The target is the Repressor of RNA polymerase III transcription from Cryptosporidium.

Target sequence: MRFLEHSGLNRLSVLLSNLDVGDRILNGRIELFTCSEKVVEECDLSERVDREVCVSPQWISNSPIGPVQRQDVRELLVNLISTMNQCFPDYEFSLIKPDNLFKEKSFSIVYNNINYHLSSIVERIYPSFLLELWENIRDAVEIKYTEIYSYRLMGNDELSPFLDDGSLFSFDYFFYDTKSQKILFFACTTKSKLNIGFTDNGLDSSEESIDDNEIGSE

Starting minibinder sequence: PRTPRGWRDVYDGQEYFVKSLYNADNQLVAAALLRREGDIYYLVNLYADDDLAEFRAAADAILAAR

Co-folded model of the target and the binder:
């Protein structure tokens, strides 16, 4: 997969990075990738996925995105994992199980969930945010040909950028345009300022993110 | 990108905050200028593409006024 520059998505990503929204810090990203180009890491991941299907009954029995015995389902799995590995290079998602990935029922459900979480937080700072967000998502992908997936943690797996003691909500959506072979990845998490400073995960190991965002914290 | 995208802040420390997004080739691709009033940040402007020359001028003016 290869990252695709998109100026409208870049505008939104810079806004959503470590955004102080009063009582919490929002950290979001919205990025576009092409699935048309494979890199060496994806070839290695594809071989590993093929092995796991042969040796792991758990992979066969629980795959919400479809039966992993099908090649098209394995290709989808590789594309979703590869997207996460590019967005979060400090995490190893090559061990993600298929049971963490879900197909969303409709665009309307995803649209309403994103608007519900971000409307009162981000539109206070930027009133046109949701309008600009959906204009740029529709510019990047053709919704008519787009399937939406999500990553969800199940149980106590600690290998995720979305697990944080201070996290109040998070979402991570893959808008997969099957016609143009593009994935738009939109992920957001929020964490309480009361819990910022120490986490046990690998996401908050830097004091400089604290320094730049301390102004709203008392 | 093969090289992670990076954030670099241009910061006056008192009234304004600048957030910048760089691509893998270390080129500026987007920026946000925010202003602090008390404990709250307000968006002054977002910049991308053709607007980045305006951002560079705005950031330089803020730094020079200190």
């Amino acid at each position: 997969m290869r990252f695709l520059e998109h100026s409208g998505l870049n505008r939104l990503s810079v806004l959503l990075s470590n955004l102080d929204v009063g009582d919490r810090i929002l950290n979001g990203r919205i990025e576009l990738f092409t699935c048309s180009e494979k890199v060496v890491e994806e070839c290695d991941l594809s071989e590993r996925v093929d092995r796991e299907v042969c040796v792991s009954p758990q992979w066969i029995s629980n795959s919400p995105i479809g039966p992993v015995q099908r090649q098209d389902v394995r290709e989808l799995l590789v594309n979703l994992i590869s997207t996460m590995n590019q967005c979060f290079p400090d995490y190893e998602f090559s061990l993600i199980k298929p049971d963490n990935l879900f197909k969303e029922k409709s665009f309307s459900i995803v649209y309403n969930n994103i608007n519900y979480h971000l409307s009162s937080i981000v539109e206070r700072i930027y009133p046109s945010f949701l309008l600009e967000l959906w204009e740029n998502i529709r510019d990047a992908v053709e919704i008519k040909y787009t399937e939406i997936y999500s990553y969800r943690l199940m149980g106590n797996d600690e290998l995720s950028p979305f697990l944080d003691d201070g996290s109040l909500f998070s979402f991570d959506y893959f808008f997969y345009d099957t016609k143009s072979q593009k994935i738009l990845f939109f992920a957001c998490t929020t964490k309480s300022k009361l819990n910022i400073g120490f986490t046990d995960n690998g996401l908050d190991s830097s004091e400089e993110s604290i320094d730049d965002n301390e102004i709203g914290s008392e | 990108p093969r090289t992670p995208r990076g954030w670099r802040d241009v910061y006056d420390g008192q009234e304004y905050f600048v957030k910048s997004l760089y691509n893998a080739d270390n080129q500026l691709v987007a920026a946000a200028l925010l202003r602090r009033e008390g404990d709250i940040y307000y968006l002054v402007n977002l910049y991308a593409d053709d607007d980045l020359a305006e951002f560079r001028a705005a950031a330089d003016a803020i730094l020079a006024a200190r």

All structures and binding changes described here are computed predictions, not experimental observations.

## Mutant 1

In the starting binder, the first baseline, Ala30 on strand 3 rests against target Asn10 and Val14. Leu46 on strand 4 contacts target Arg11, Leu15 and Tyr126, and its backbone hydrogen-bonds to Arg11. What follows from Ala30 to Thr plus Leu46 to Lys?

Prediction: Binding is much weaker, and the binder cannot be placed reliably. Lysine may be poorly accommodated beside target Leu15 and Tyr126, or branched threonine may crowd a close contact.

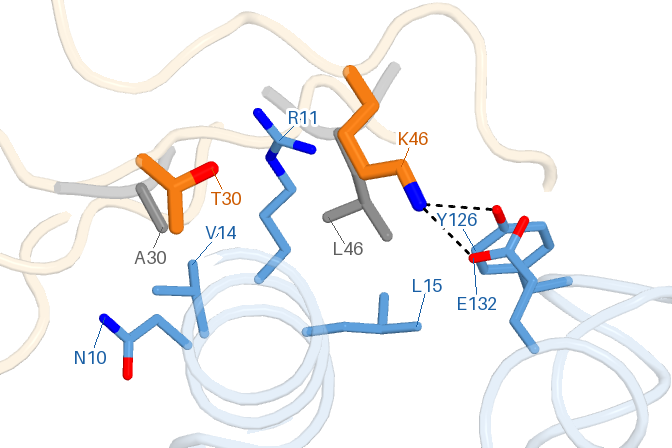
Leu46 to Lys and Ala30 to Thr, with old side chains gray, new ones orange, and target residues, including Asn10, Val14, Leu15 and Tyr126, blue. Throughout, dashed lines are the polar contacts of just the one model drawn; the discussion ignores those that don't recur across predictions.

## Mutant 2

Binder Tyr41 on strand 4 touches target Asp20, while Ala30 meets target Asn10 and Val14. How does Ala30 to Ile with Tyr41 to Val fare?

Prediction: The pair gives far weaker binding and no dependable pose. Isoleucine may be too bulky here, and valine may fall short of target Asp20.

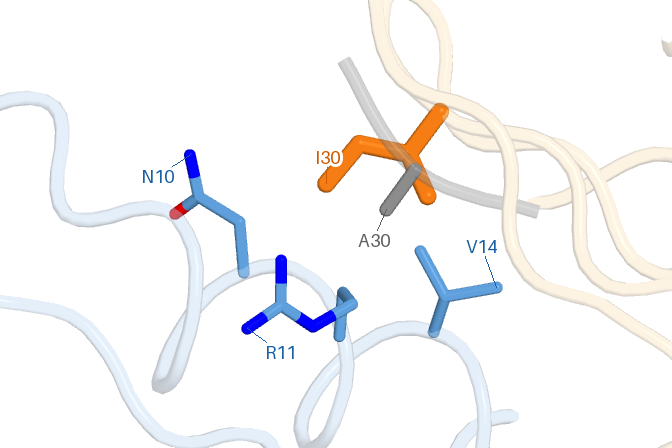
Ala30 to Ile beside target Asn10, Arg11 and Val14.

## Mutant 3

Binder Leu43 on strand 4 lies against target Ile125 and Tyr126. What if Leu43 to Ile is combined with Ala30 to Gln, opposite target Asn10 and Val14?

Prediction: Binding becomes much weaker, leaving the new contacts uncertain. Glutamine may need more room than alanine leaves, although isoleucine's branch near the backbone could also disturb packing.

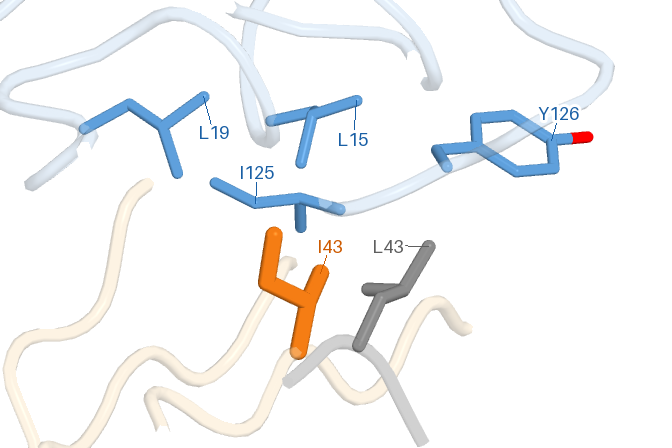
Leu43 to Ile, overlaid on the baseline pose, with target Leu15, Leu19, Ile125 and Tyr126.

## Mutant 4

Binder Arg5 on strand 1 has no lasting target contact, whereas Leu46 sits among target Arg11, Leu15 and Tyr126. What do Arg5 to Met and Leu46 to Trp do?

Prediction: They make binding far weaker, with no reliable arrangement of the complex. Tryptophan is the likelier cause, since its double ring replaces a side chain already fitted against the target.

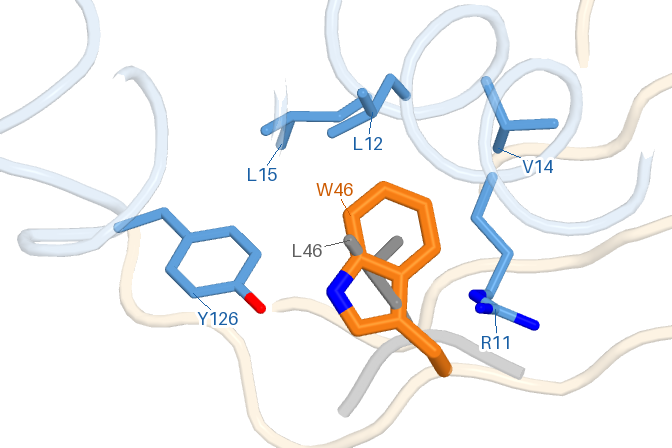
Leu46 to Trp near target Arg11, Leu12, Leu15 and Tyr126.

## Mutant 5

Binder Ala31 on strand 3 only grazes target Val14. What is the effect of Ala31 to Leu?

Prediction: Much weaker binding results, and the binder's placement is uncertain. Even a residue with little target contact may have little spare room, so leucine could disturb either the binder's fold or its fit.

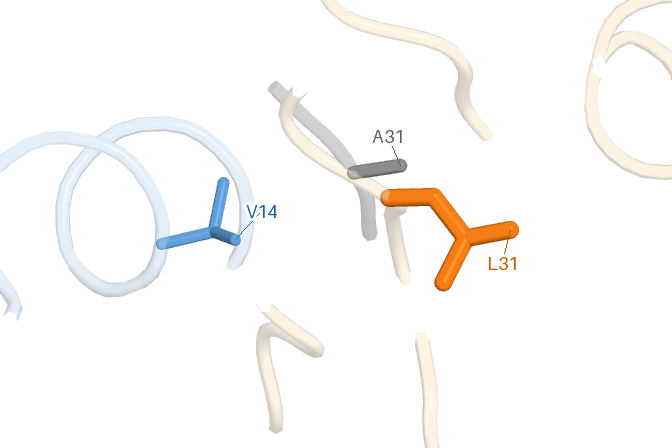
Ala31 to Leu, overlaid on the baseline pose, beside target Val14.

## Mutant 6

Pro1, at the binder's tip, has no steady partner, while Leu46 touches target Arg11, Leu15 and Tyr126. How about Pro1 to Leu with Leu46 to Glu?

Prediction: Binding is far weaker, and no clear pose emerges. Glutamate could in principle pair with target Arg11, but placing a charge against Leu15 and Tyr126 probably costs more than it returns.

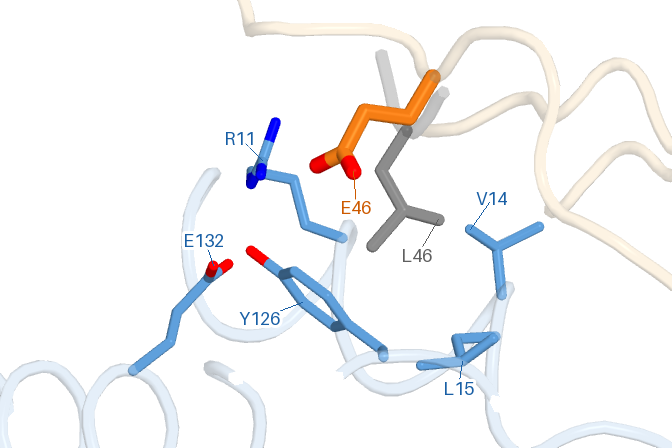
Leu46 to Glu, overlaid on the baseline pose, with target Arg11, Leu15, Tyr126 and Glu132.

## Mutant 7

Binder Lys19 on strand 2 leans on target Val14 and hydrogen-bonds to the backbone of target Leu15 and Ser17. What happens with Lys19 to Val?

Prediction: This mutation alone leaves binding much weaker and the interface unresolved. Valine suits strands, but its short, nonpolar side chain cannot supply those hydrogen bonds, which probably explains the loss.

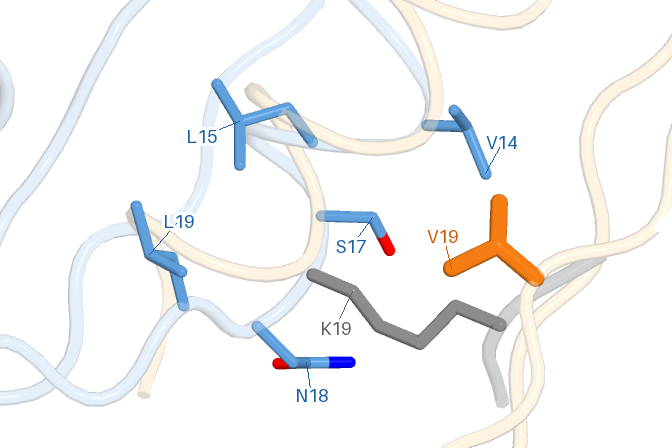
Lys19 to Val, overlaid on the baseline pose, near target Val14, Leu15 and Ser17.

## Mutant 8

What does Ala31 to Gly do, removing the binder's methyl group at a position that just brushes target Val14?

Prediction: Binding is stronger, and this mutant becomes the baseline. The pose shifts, yet Gly31 still hardly touches target Val14, so its contacts do not explain the gain. Taken with the leucine result, this suggests that less bulk lets the binder settle more favorably.

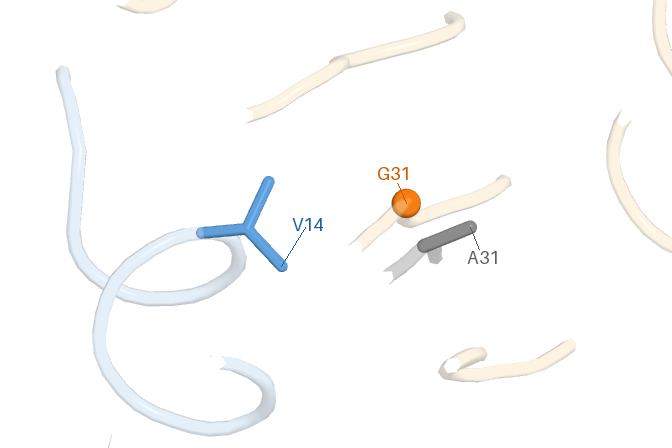
Ala31 to Gly beside target Val14.

## Mutant 9

With Gly31 in place, binder Leu46 still meets target Arg11, Leu15 and Tyr126. How does Leu46 to Trp fare alone?

Prediction: Binding is far weaker, without a trustworthy pose. Tryptophan is therefore enough to cause the loss, suggesting that this patch selects for size and shape as well as hydrophobicity.

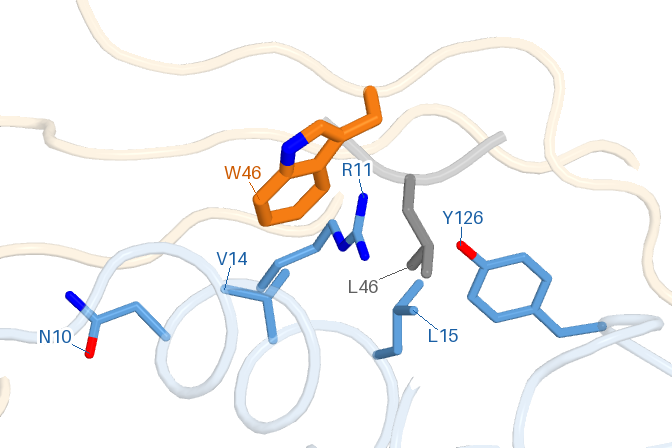
Leu46 to Trp among target Arg11, Val14, Leu15 and Tyr126.

## Mutant 10

Binder Ala32 on strand 3 presses against target Val14, and Arg8 on strand 1 makes no persistent contact. What comes of Arg8 to Lys plus Ala32 to Ile?

Prediction: The result is much weaker binding and an ill-defined complex. Lysine keeps the positive charge, so crowding by isoleucine is the more plausible cause, though it is not tested alone.

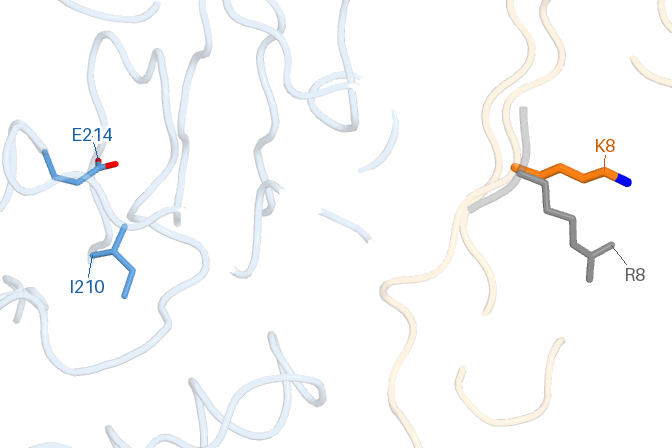
Arg8 to Lys with target Ile210 and Glu214.

## Mutant 11

Binder Asn23, in a loop, hydrogen-bonds to target Glu5, while Arg8 lacks a regular partner. What about Arg8 to Ile with Asn23 to Tyr?

Prediction: Binding is about the same, so the baseline stays. In a shifted pose, Ile8 touches target Ser17, and Tyr23 contacts target Phe3 and hydrogen-bonds to Glu31. Binder Leu43 and Leu46 lose their backbone hydrogen bonds to the target, which may cancel these gains.

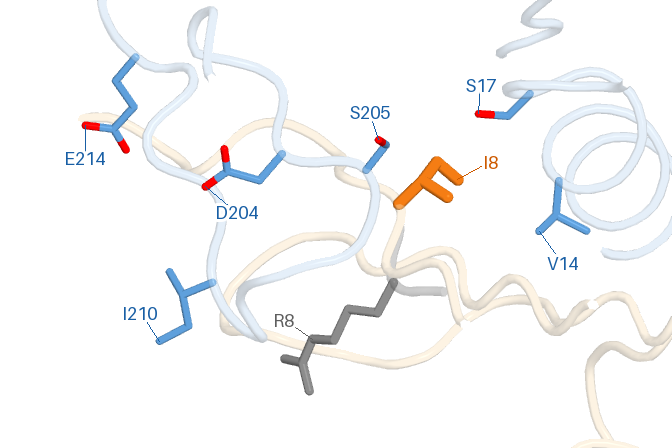
Arg8 to Ile with target Val14, Ser17 and Ile210.

## Mutant 12

What does Leu46 to Asp do where the binder's leucine nestles against target Arg11, Leu15 and Tyr126?

Prediction: Binding turns far weaker, and new contacts cannot be assigned with confidence. Short, charged aspartate probably gives up leucine's nonpolar packing and is costly to withdraw from water.

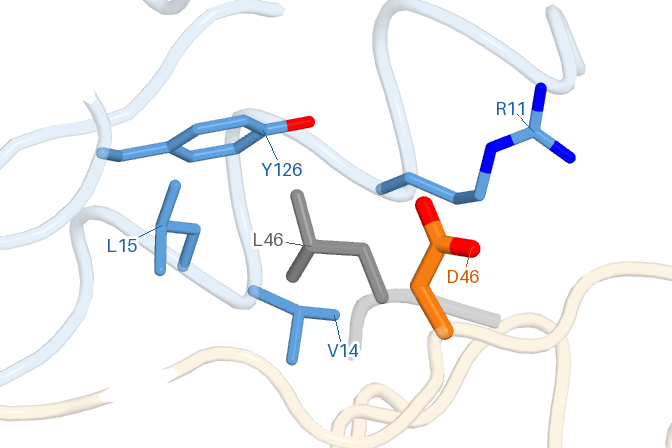
Leu46 to Asp near target Arg11, Val14, Leu15 and Tyr126.

## Mutant 13

On binder strand 1, Trp7 touches target Ser17 and Asn18 and hydrogen-bonds to Ser17, while Val10 has no stable contact. What follows from Trp7 to Ser and Val10 to Met?

Prediction: Binding is essentially unchanged, and neither mutation is kept. Neither new residue holds on to the target. As the pose moves, binder Arg2 reaches target Phe3, while Leu43 and Leu46 lose their backbone hydrogen bonds. The tryptophan's contacts appear dispensable.

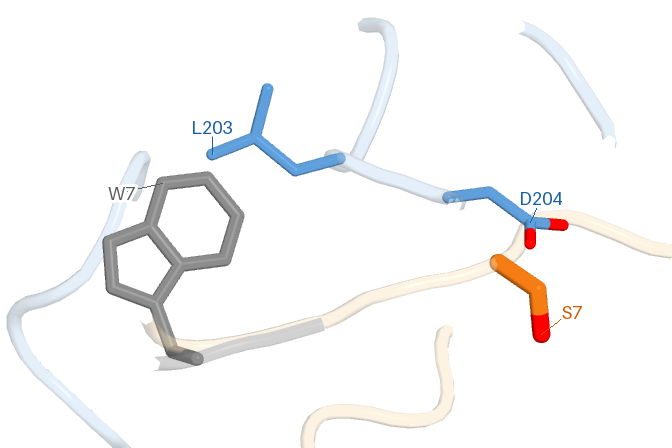
Trp7 to Ser, with the baseline binder overlaid on the new pose, near target Leu203 and Asp204.

## Mutant 14

Binder Lys19 hydrogen-bonds to the backbone of target Val14, Leu15 and Ser17, and loop residue Asp49 to target Ser7. How do Lys19 to His and Asp49 to Leu fare?

Prediction: Together they give much weaker binding and no settled pose. Histidine probably cannot match lysine's reach to several backbone oxygens, and leucine's side chain cannot hydrogen-bond. Either loss could contribute.

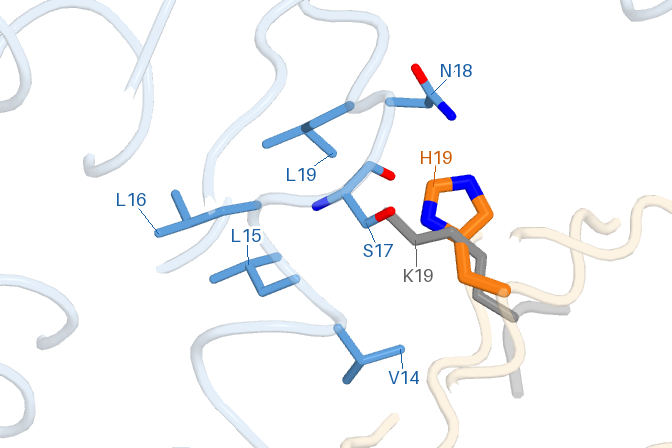
Lys19 to His beside target Val14, Leu15 and Ser17.

## Mutant 15

Binder Pro4 on strand 1 makes no consistent contact, while Trp7 engages target Ser17 and Asn18. What happens with Pro4 to Thr plus Trp7 to His?

Prediction: Binding is much stronger, making this the new baseline. The pose shifts, Thr4 meets target Ser17, and His7 has no steady partner. Binder Arg2 now touches target Phe3, hydrogen-bonds to Asn10 and forms a salt bridge with Glu31. Replacing rigid proline may free the chain to position Arg2, but neither mutation is isolated.

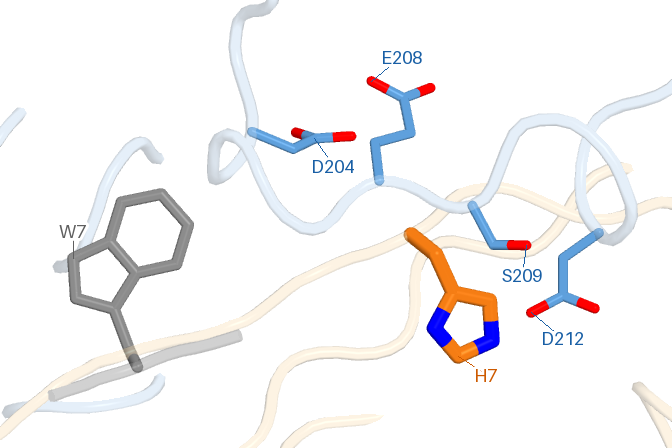
Trp7 to His, with the earlier binder overlaid on the new pose, near target Asp204, Glu208 and Asp212.

## Mutant 16

Neither His7 nor Asp9, both on binder strand 1, keeps contact with the target. What do His7 to Trp and Asp9 to Arg bring?

Prediction: They bring stronger binding, and both enter the baseline. In the adjusted pose, Trp7 lies against target Ile210, Arg9 skims target Glu207, and binder Tyr42 reaches target Arg124. Nonpolar packing and a better charge match with this acidic target stretch may both help.

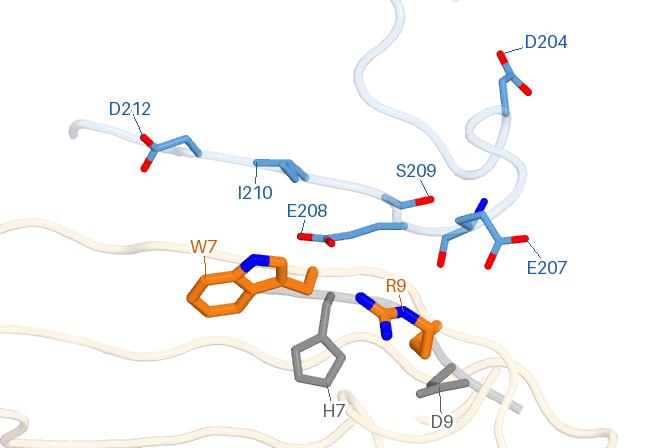
His7 to Trp and Asp9 to Arg with target Asp204, Glu207, Glu208 and Ile210.

## Mutant 17

Binder Arg8 now rests on target Leu203. What is the effect of Arg8 to Tyr?

Prediction: Binding stays about level, and the baseline keeps arginine. The pose shifts, Tyr8 only brushes target Leu203 and Ser206, and binder Tyr41 leaves target Asp20. Position 8 seems tolerant of different side chains.

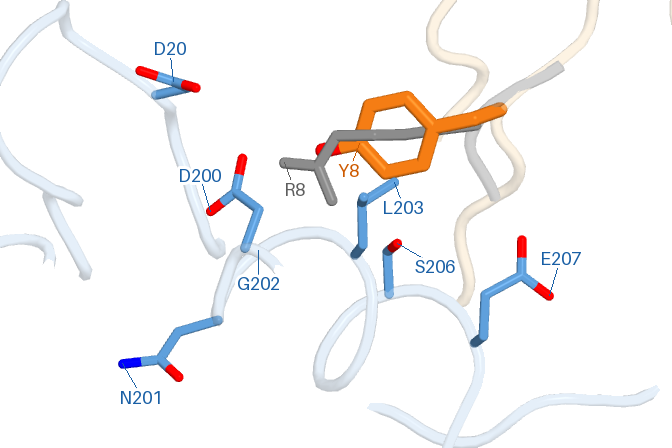
Arg8 to Tyr with target Asp20, Leu203 and Ser206.

## What the predictions favor

The best design overall is mutant 16, with far stronger predicted binding than the start and a confidently modelled interface. It carries Pro4 to Thr, Asp9 to Arg and Ala31 to Gly, with Trp7 restored.

Final sequence: PRTTRGWRRVYDGQEYFVKSLYNADNQLVAGALLRREGDIYYLVNLYADDDLAEFRAAADAILAAR

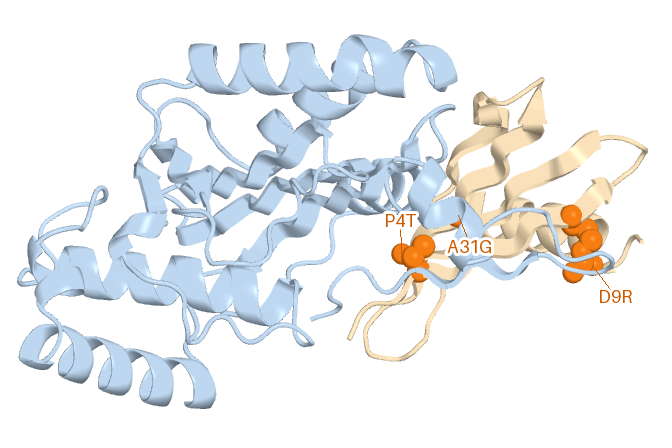
The final complex, with the target pale blue, the binder pale orange and side chains that differ from the start as orange spheres.

The predictions favor a close fit against the target helix bearing Asn10, Arg11, Val14 and Leu15. Binder Leu21, Ala30 and Ala32 cover target Val14, with glycine preferred at position 31. Binder position 46 favors leucine, and position 19 a lysine that reaches the target backbone. Binder Leu43 adds packing and a backbone hydrogen bond at target Ile125.

Around this core, the favored binder pairs Arg2 with target Glu31, sets Thr4 on target Ser17, and offers Trp7 and Arg9 to the acidic stretch around target Ile210, though these gains come from paired mutations. Avoid charge or a large ring at binder position 46, shorter replacements for Lys19, and added bulk at position 31. Larger residues at 30 and 32 also look unfavorable, but they are tested only alongside other changes.